User: A lysine on a loop of Chloroflexota phosphoglycerate mutase is clasped by two aspartates and a leucine from a 68-residue minibinder. What else does this target want from a binder?

Target sequence: MYATTGSSDGRSDDPELTQLGKRQAELLAQFLRASNSGITHLYTSLMVRAIGTGVVVAHALGLPLVAWQDAHETGGIYLDDPATGLRVGQPGKNRAAFERLYPDLVLPESLDEAGWWMCRPFEEREQRPARAERFVRDLLARHGGTEDRVAVISHGGFYNYLLAAILKMEVREEYWFGCNNASISRIDFNAERIQIEYLNRVDFLPREMVT

Starting binder: SIEFEFDENGRLKRITYEDLDGNDVEIEVLEITEDGTTLRAEVYIYPVDGELPDILKHPLKFPKITLR

The two are predicted to dock like this:
Amino acid sequence: MYATTGSSDGRSDDPELTQLGKRQAELLAQFLRASNSGITHLYTSLMVRAIGTGVVVAHALGLPLVAWQDAHETGGIYLDDPATGLRVGQPGKNRAAFERLYPDLVLPESLDEAGWWMCRPFEEREQRPARAERFVRDLLARHGGTEDRVAVISHGGFYNYLLAAILKMEVREEYWFGCNNASISRIDFNAERIQIEYLNRVDFLPREMVT
Amino acid sequence: SIEFEFDENGRLKRITYEDLDGNDVEIEVLEITEDGTTLRAEVYIYPVDGELPDILKHPLKFPKITLR
């Protein structure tokens, strides 16, 4: 599926936040600051719409914004080839581009000039559970059993695989957890159970801005 | 298989499934906001062999996920 900018084509492989998206990010950041969230670590996917949200949140909370490549949306970076209809992987932004556009973003040490997606194929449905499981494993390895309070800026597609990995649910076509732009989900863990404090919280947005 | 239970008003009450480790899991829905957007729940895991998942053994403190 192609995503470029412009009038007739209208698609880009890595779309930026819209003006509404920027306003949603500001309200999210204000809410997180005002709520005394106690967030100690802030991660973002490398897709530019997540980074755009993340820089606003990071500034409001006084935290470093750290890239976490596995937090990207399902499919990765790709464009639709109009001749074949196939989804063709694209490079994604490289280190030089991120350093120029987002100088305060903490980048992975492995990111080089080839781009963070490196023209890998479109991420097929069968590959996504493994990425989500890896993300949870790495999250536990970094922060499990600590006093760290972690926030991750990600995407509605990956969110569903991430929830499934946490809950050890099989990902199925019969259900989809709804997810609005700029929503917050909080899942707490203790020795006995998983507590979903809220999924898809949007009450900090004016109703007309919920998308 | 996954089972969805609804109350008499059609609101989701409980999700029940067998997880990938073979444990029975119940998601008890505590609240869905009036506009239907936001859910609160508790997740009960019933271990087959008494062994808790790793995520409960070394828990994360208050993780938050935001979406774009």
């Amino acid at each position: 599926m192609y995503a470029t900018t412009g009038s007739s084509d209208g698609r880009s492989d890595d779309p930026e936040l819209t003006q509404l998206g920027k306003r949603q990010a500001e309200l999210l950041a204000q809410f997180l600051r005002a709520s005394n969230s106690g967030i100690t670590h802030l991660y973002t996917s490398l897709m530019v719409r997540a980074i755009g949200t993340g820089v606003v949140v990071a500034h409001a909370l006084g935290l470093p914004l750290v890239a976490w490549q596995d937090a990207h949306e399902t499919g990765g970076i790709y464009l639709d080839d109009p001749a074949t209809g196939l989804r063709v992987g694209q490079p994604g932004k490289n280190r030089a581009a991120f350093e120029r556009l987002y100088p305060d973003l903490v980048l992975p040490e492995s990111l080089d000039e080839a781009g963070w997606w490196m023209c890998r194929p479109f991420e097929e449905r069968e590959q996504r559970p493994a990425r989500a499981e890896r993300f949870v494993r790495d999250l536990l390895a970094r922060h499990g059993g600590t006093e760290d309070r972690v926030a991750v800026i990600s995407h509605g597609g990956f969110y569903n695989y991430l929830l499934a990995a946490i809950l050890k649910m099989e990902v199925r076509e019969e259900y989809w957890f709804g997810c609005n732009n700029a929503s917050i989900s909080r899942i707490d863990f203790n020795a006995e159970r998983i507590q979903i404090e809220y999924l898809n919280r949007v009450d900090f947005l004016p109703r007309e801005m919920v998308t | 298989s996954i089972e969805f239970e609804f109350d008499e008003n059609g609101r989701l009450k409980r999700i029940t499934y067998e997880d990938l480790d073979g444990n029975d899991v119940e998601i008890e829905v505590l609240e869905i906001t009036e506009d239907g957007t936001t859910l609160r729940a508790e997740v009960y895991i019933y271990p087959v062999d008494g062994e808790l998942p790793d995520i409960l053994k070394h828990p994360l403190k208050f993780p938050k996920i935001t979406l774009r």

Reply: Each substitution changes the binder, and the contact partners named belong to the target. All structures and binding effects here are computed, not measured.

User: Binder Thr38, in a loop, hydrogen-bonds to target Asn200, while strand residue Ala41 pairs with Ile196. Does T38S/A41R favor complex formation?

Reply: It is predicted to be strongly disfavored, and no reliable binding arrangement emerges. Arginine may be too bulky beside Ile196, though either substitution could be responsible.

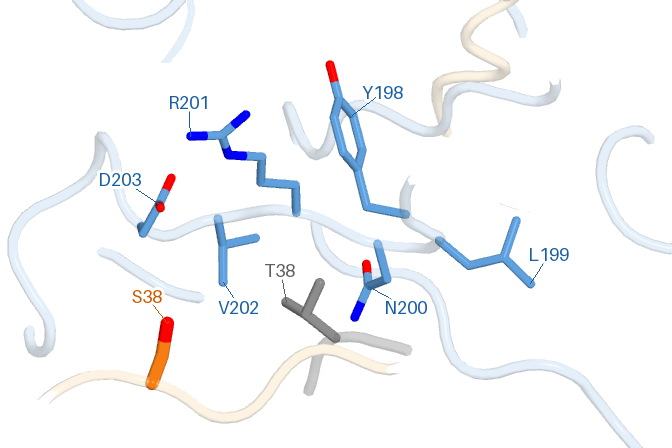
T38S overlaid on the earlier pose, with the old side chain gray, the new one orange, and target residues including Asn200 and Arg201 blue. The close-ups each come from a single predicted structure, whose polar contacts are dashed; the text goes by what most predictions agree on, which may be fewer bonds.

User: Strand residues Ile27 and Tyr44 graze target Leu167 and Arg193, respectively. Does I27Y/Y44N bind more tightly than the start?

Reply: No, predicted binding is far weaker. The binder has no convincing placement, and those faint original contacts do not explain why.

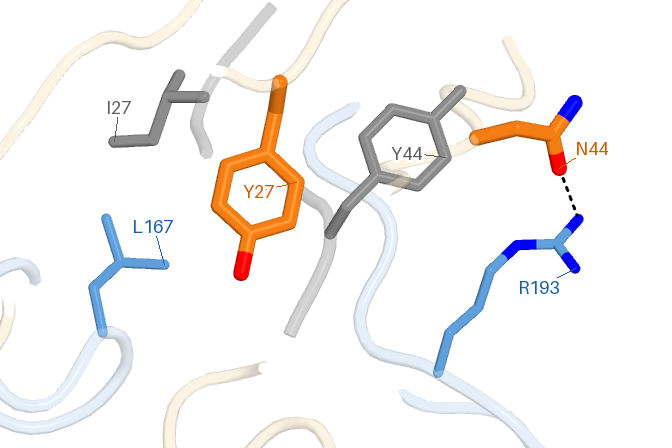
I27Y/Y44N near target Leu167 and Arg193.

User: Ile27 skims target Leu167, and Thr38 rests against Asn200 and Arg201. True or false: I27Y/T38W would boost affinity.

Reply: False; predicted affinity drops sharply. Tyr27 contacts Leu167 and Ile196, while Trp38 reaches Tyr198 but loses the hydrogen bond to Asn200. That loss may matter, although neither substitution is tested alone.

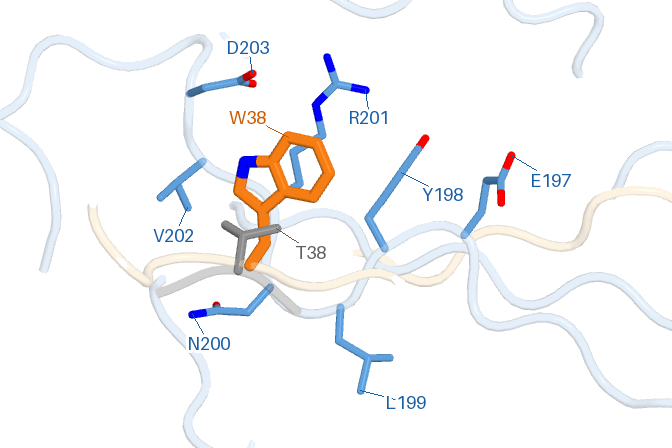
T38W beside target Tyr198, Asn200 and Arg201.

User: Ala41 lies against target Ile196, and Phe62, on the binder's last strand, against Arg149, Arg186 and Asp188. True or false: A41E/F62L changes binding very little.

Reply: False; modelled binding deteriorates greatly, leaving no dependable pose. Both charged replacements for Ala41 accompany large losses, suggesting a poor match with nonpolar Ile196, but each comes with another substitution.

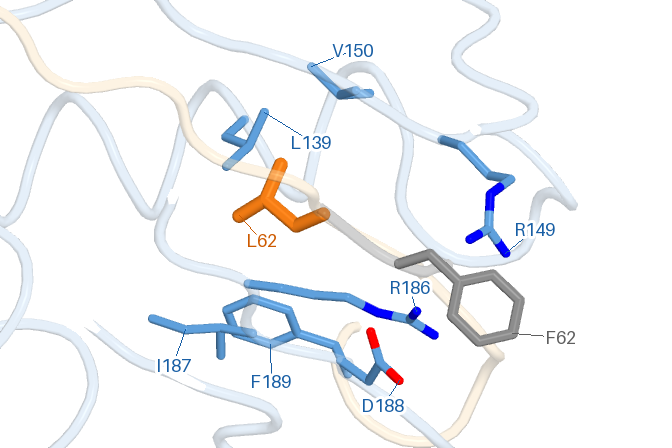
F62L near target Arg149, Arg186 and Asp188.

User: Loop residue His58 makes a backbone hydrogen bond with target Gly145. Is H58T an upgrade or a downgrade?

Reply: Neither; it is a predicted sideways move, so the start remains the current lead. Thr58 only brushes Leu140, Gly144 and Gly145, suggesting that the bond is dispensable.

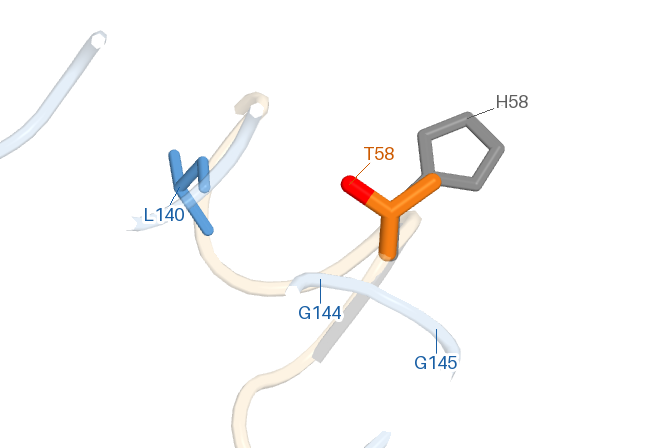
H58T beside target Leu140, Gly144 and Gly145.

User: Strand residue Lys64 touches target Ile39, Ala151 and the similarly charged Arg186. Terminal Arg68 hydrogen-bonds to Gln24 and Thr53. Gain, loss or no change from K64F/R68N?

Reply: A predicted gain, making this the current lead. Phe64 nestles against Val152, Ser154, Tyr159 and Leu162, and Asn68's backbone bonds to Arg49 and Asn181. Phe64 takes over partners of binder Ile65, implying that the strand slides by one residue. Burying a ring and relieving charge repulsion may both help, but the substitutions' contributions cannot be separated.

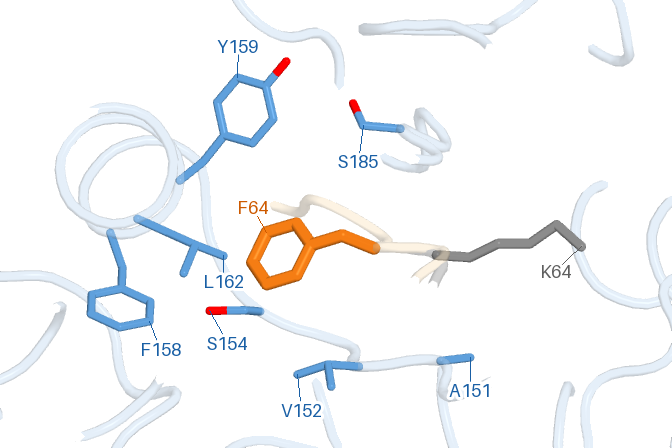
K64F among target Val152, Tyr159 and Leu162.

User: Strand residue Tyr17 hydrogen-bonds to target Leu167's backbone, and loop residue Leu56 touches Asn190, Ala191 and Arg193. Does Y17F/L56K favor or disfavor the complex?

Reply: It strongly disfavors it in the prediction. Phe17 keeps Met169 but loses Leu167, while Lys56 contacts Ala191, Glu192 and Arg193. The missing hydroxyl or a positive charge beside Arg193 could be to blame.

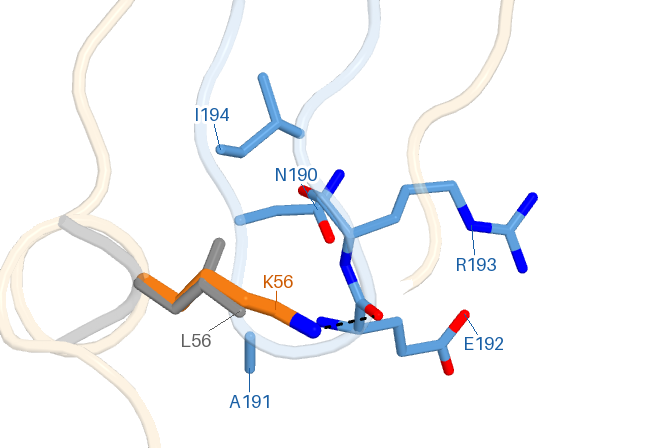
L56K near target Ala191, Glu192 and Arg193.

User: Strand residue Pro63 now sits against target Val150 and Ala151. Does P63D bind more tightly than the current lead?

Reply: Yes, it is predicted to bind more tightly, and it is carried forward with K64F/R68N. Asp63 forms salt bridges with Arg149 and Arg186 and adds a backbone bond to Val150. The acid probably suits these arginines, and replacing proline frees a backbone NH for strand pairing.

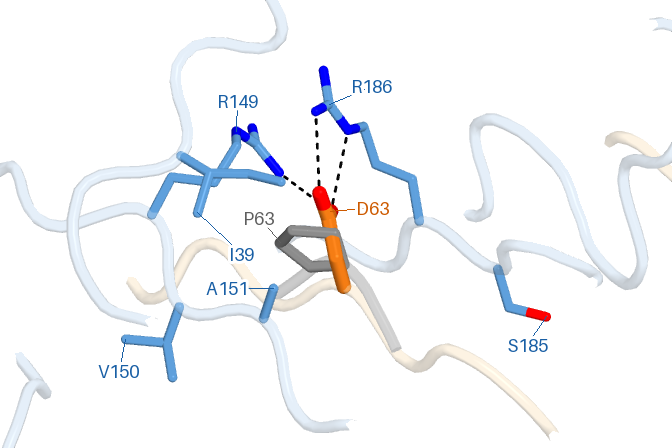
P63D with target Arg149, Val150 and Arg186.

User: Strand residue Val43 packs against target Leu167 and Ile194. True or false: V43S would raise affinity.

Reply: False; computed affinity falls steeply. Ser43 retains the backbone bond to Ile194 but loses both packing contacts. Strand pairing apparently needs support from a nonpolar side chain covering this patch.

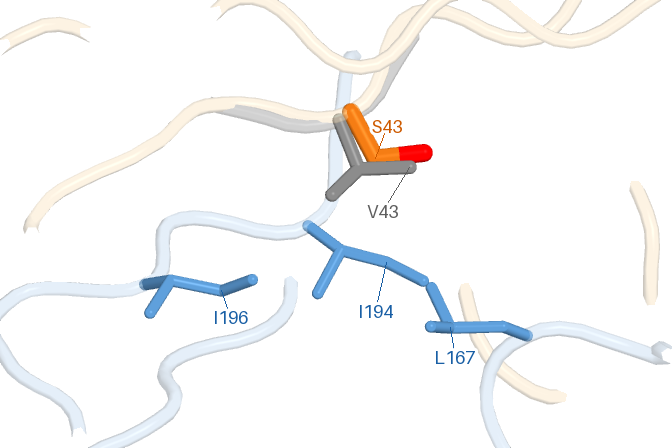
V43S beside target Leu167, Ile194 and Ile196.

User: Arg40, on the same strand, leans on target Glu197. True or false: R40I makes little difference to binding.

Reply: True, as modelled. Ile40 also touches Glu197, so the positive charge seems unnecessary. The current lead stands.

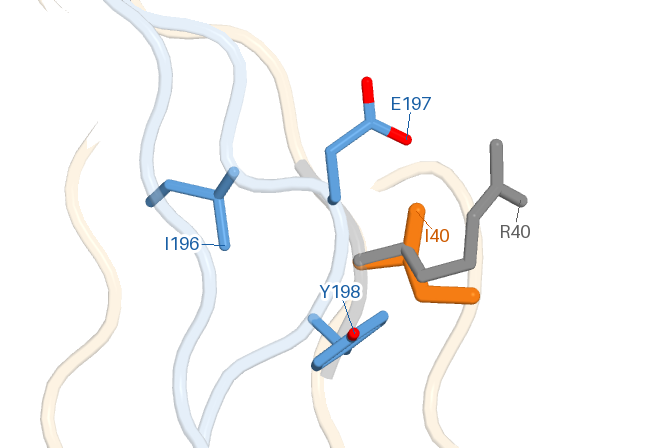
R40I next to target Glu197.

User: Leu56 contacts target Phe189, Asn190 and Arg193, and strand residue Lys61 forms a salt bridge with Glu147. Is L56M/K61R a step up or down?

Reply: Neither, by prediction, and it is not kept. Met56 meets Arg193 and Ile194. Arg61 preserves the bridge and bonds to Thr146's backbone, but lies near positive Arg149, so small effects may cancel.

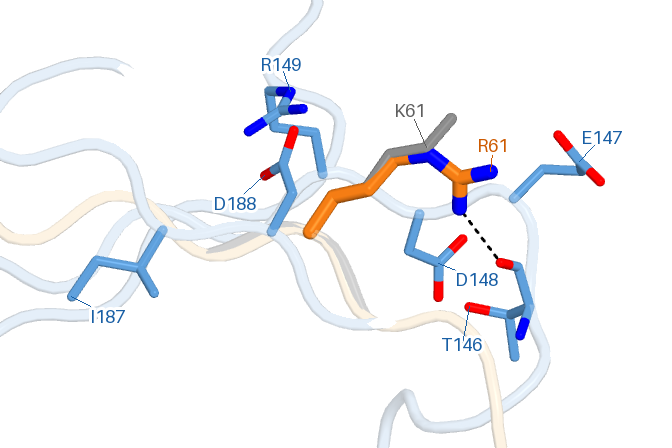
K61R near target Thr146, Glu147 and Arg149.

User: Strand residue Ile45 only just reaches target Ile194. Gain, loss or no change from I45V?

Reply: No change is predicted, so Ile45 stays. Val45 has no persistent target contact, and there was probably little to lose.

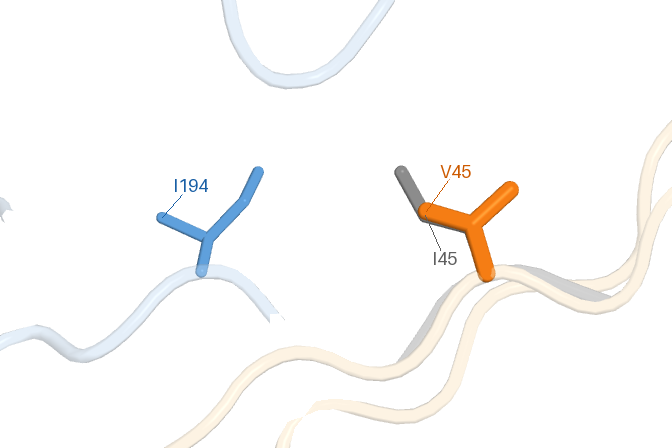
I45V near target Ile194.

User: Strand residue Glu42 forms a salt bridge with target Arg193, while Asn68 bonds to Arg49, Cys179 and Asn181. Is complex formation favored by E42D/N68V?

Reply: It is expected to be about unaffected, and the current lead holds. Asp42 keeps the bridge, and Val68 rests against Cys179, Asn180 and Asn181. New packing may offset the lost hydrogen bonds.

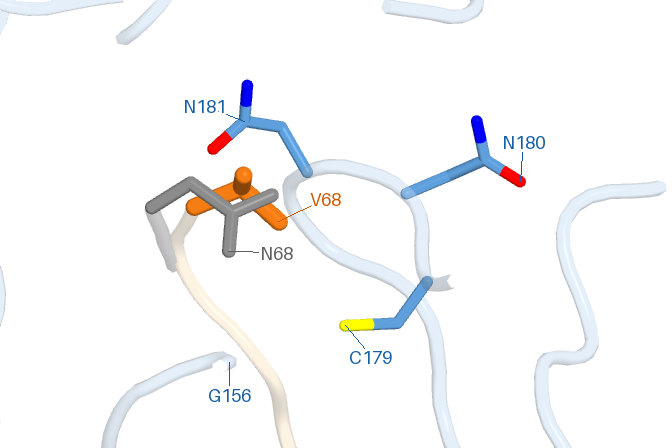
N68V beside target Cys179, Asn180 and Asn181.

User: Besides bridging to target Arg193, Glu42 touches Gln195. Does the E42N variant bind more tightly?

Reply: No, predicted binding is essentially unchanged, and Glu42 stays. Asn42 hydrogen-bonds to Arg193, so a neutral polar partner appears sufficient.

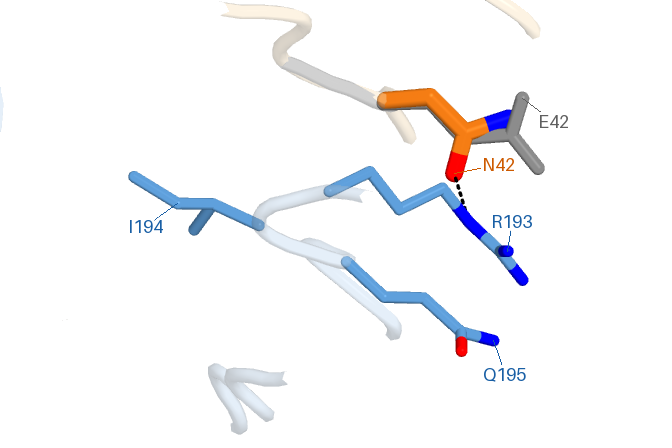
E42N with target Arg193 and Gln195.

User: Tyr17 bonds to target Leu167 and touches Met169, while Val43 covers Leu167 and Ile194. True or false: Y17W/V43Y would boost affinity.

Reply: False; modelled affinity is much lower. Trp17 touches both partners but loses the hydrogen bond, as Phe17 did. Tyr43 keeps valine's contacts, though its larger ring may crowd them. Either substitution could account for the drop.

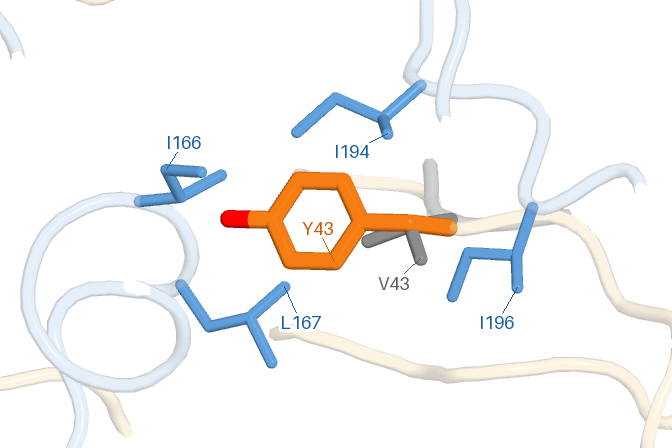
V43Y among target Leu167, Ile194 and Ile196.

User: Asp63 bridges target Arg149 and Arg186, and Ile65, further along the strand, contacts Leu28 and Ile153. True or false: D63E/I65F changes binding very little.

Reply: True, according to the prediction, so it is not adopted. Glu63 keeps only the Arg149 bridge, while Phe65 additionally reaches Leu32, Ile39, Ala151 and Ile184. Broader packing may compensate for the lost bridge.

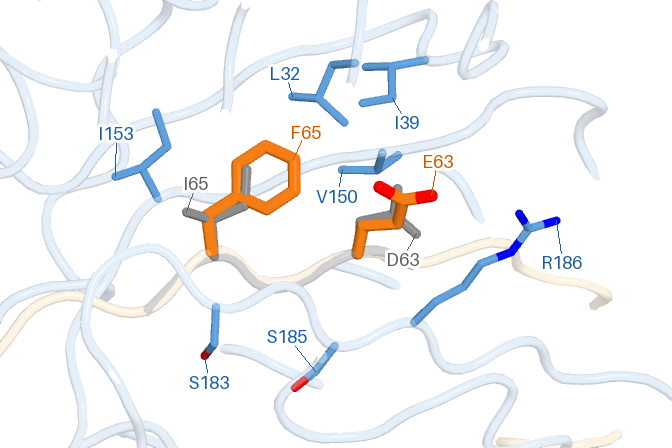
D63E/I65F near target Leu32, Ile39, Ile153 and Arg186.

User: Which design comes out best?

Reply: The P63D/K64F/R68N variant, which has a confidently modelled interface and is predicted to bind far better than the start.

Its sequence: SIEFEFDENGRLKRITYEDLDGNDVEIEVLEITEDGTTLRAEVYIYPVDGELPDILKHPLKFDFITLN

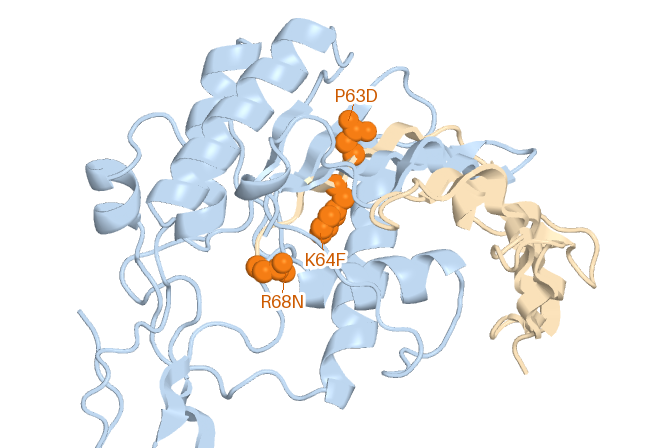
The final complex, with the target pale blue, the binder pale orange and the P63D/K64F/R68N side chains as orange spheres.

User: So what does this target want?

Reply: The predictions favor backbone pairing by two binder strands, supported by matching side chains. Along the last strand, binder Leu60, Phe62 and Phe64 meet largely hydrophobic surfaces, while an acid at 63 faces target Arg149 and Arg186. On the other strand, they favor compact, nonpolar Val43 and, less certainly, small Ala41. Binder Tyr17 and Thr38 seem worth keeping for their hydrogen bonds, though neither is changed alone. The clasp around target Lys168 persists but is untested.

Binder positions 40, 42, 45 and 58 tolerate the replacements tried. The predictions argue against serine at 43 and proline at 63 and, more tentatively, against charge at 41, a bulky ring at 27 or 43, and lysine at 56 or 64.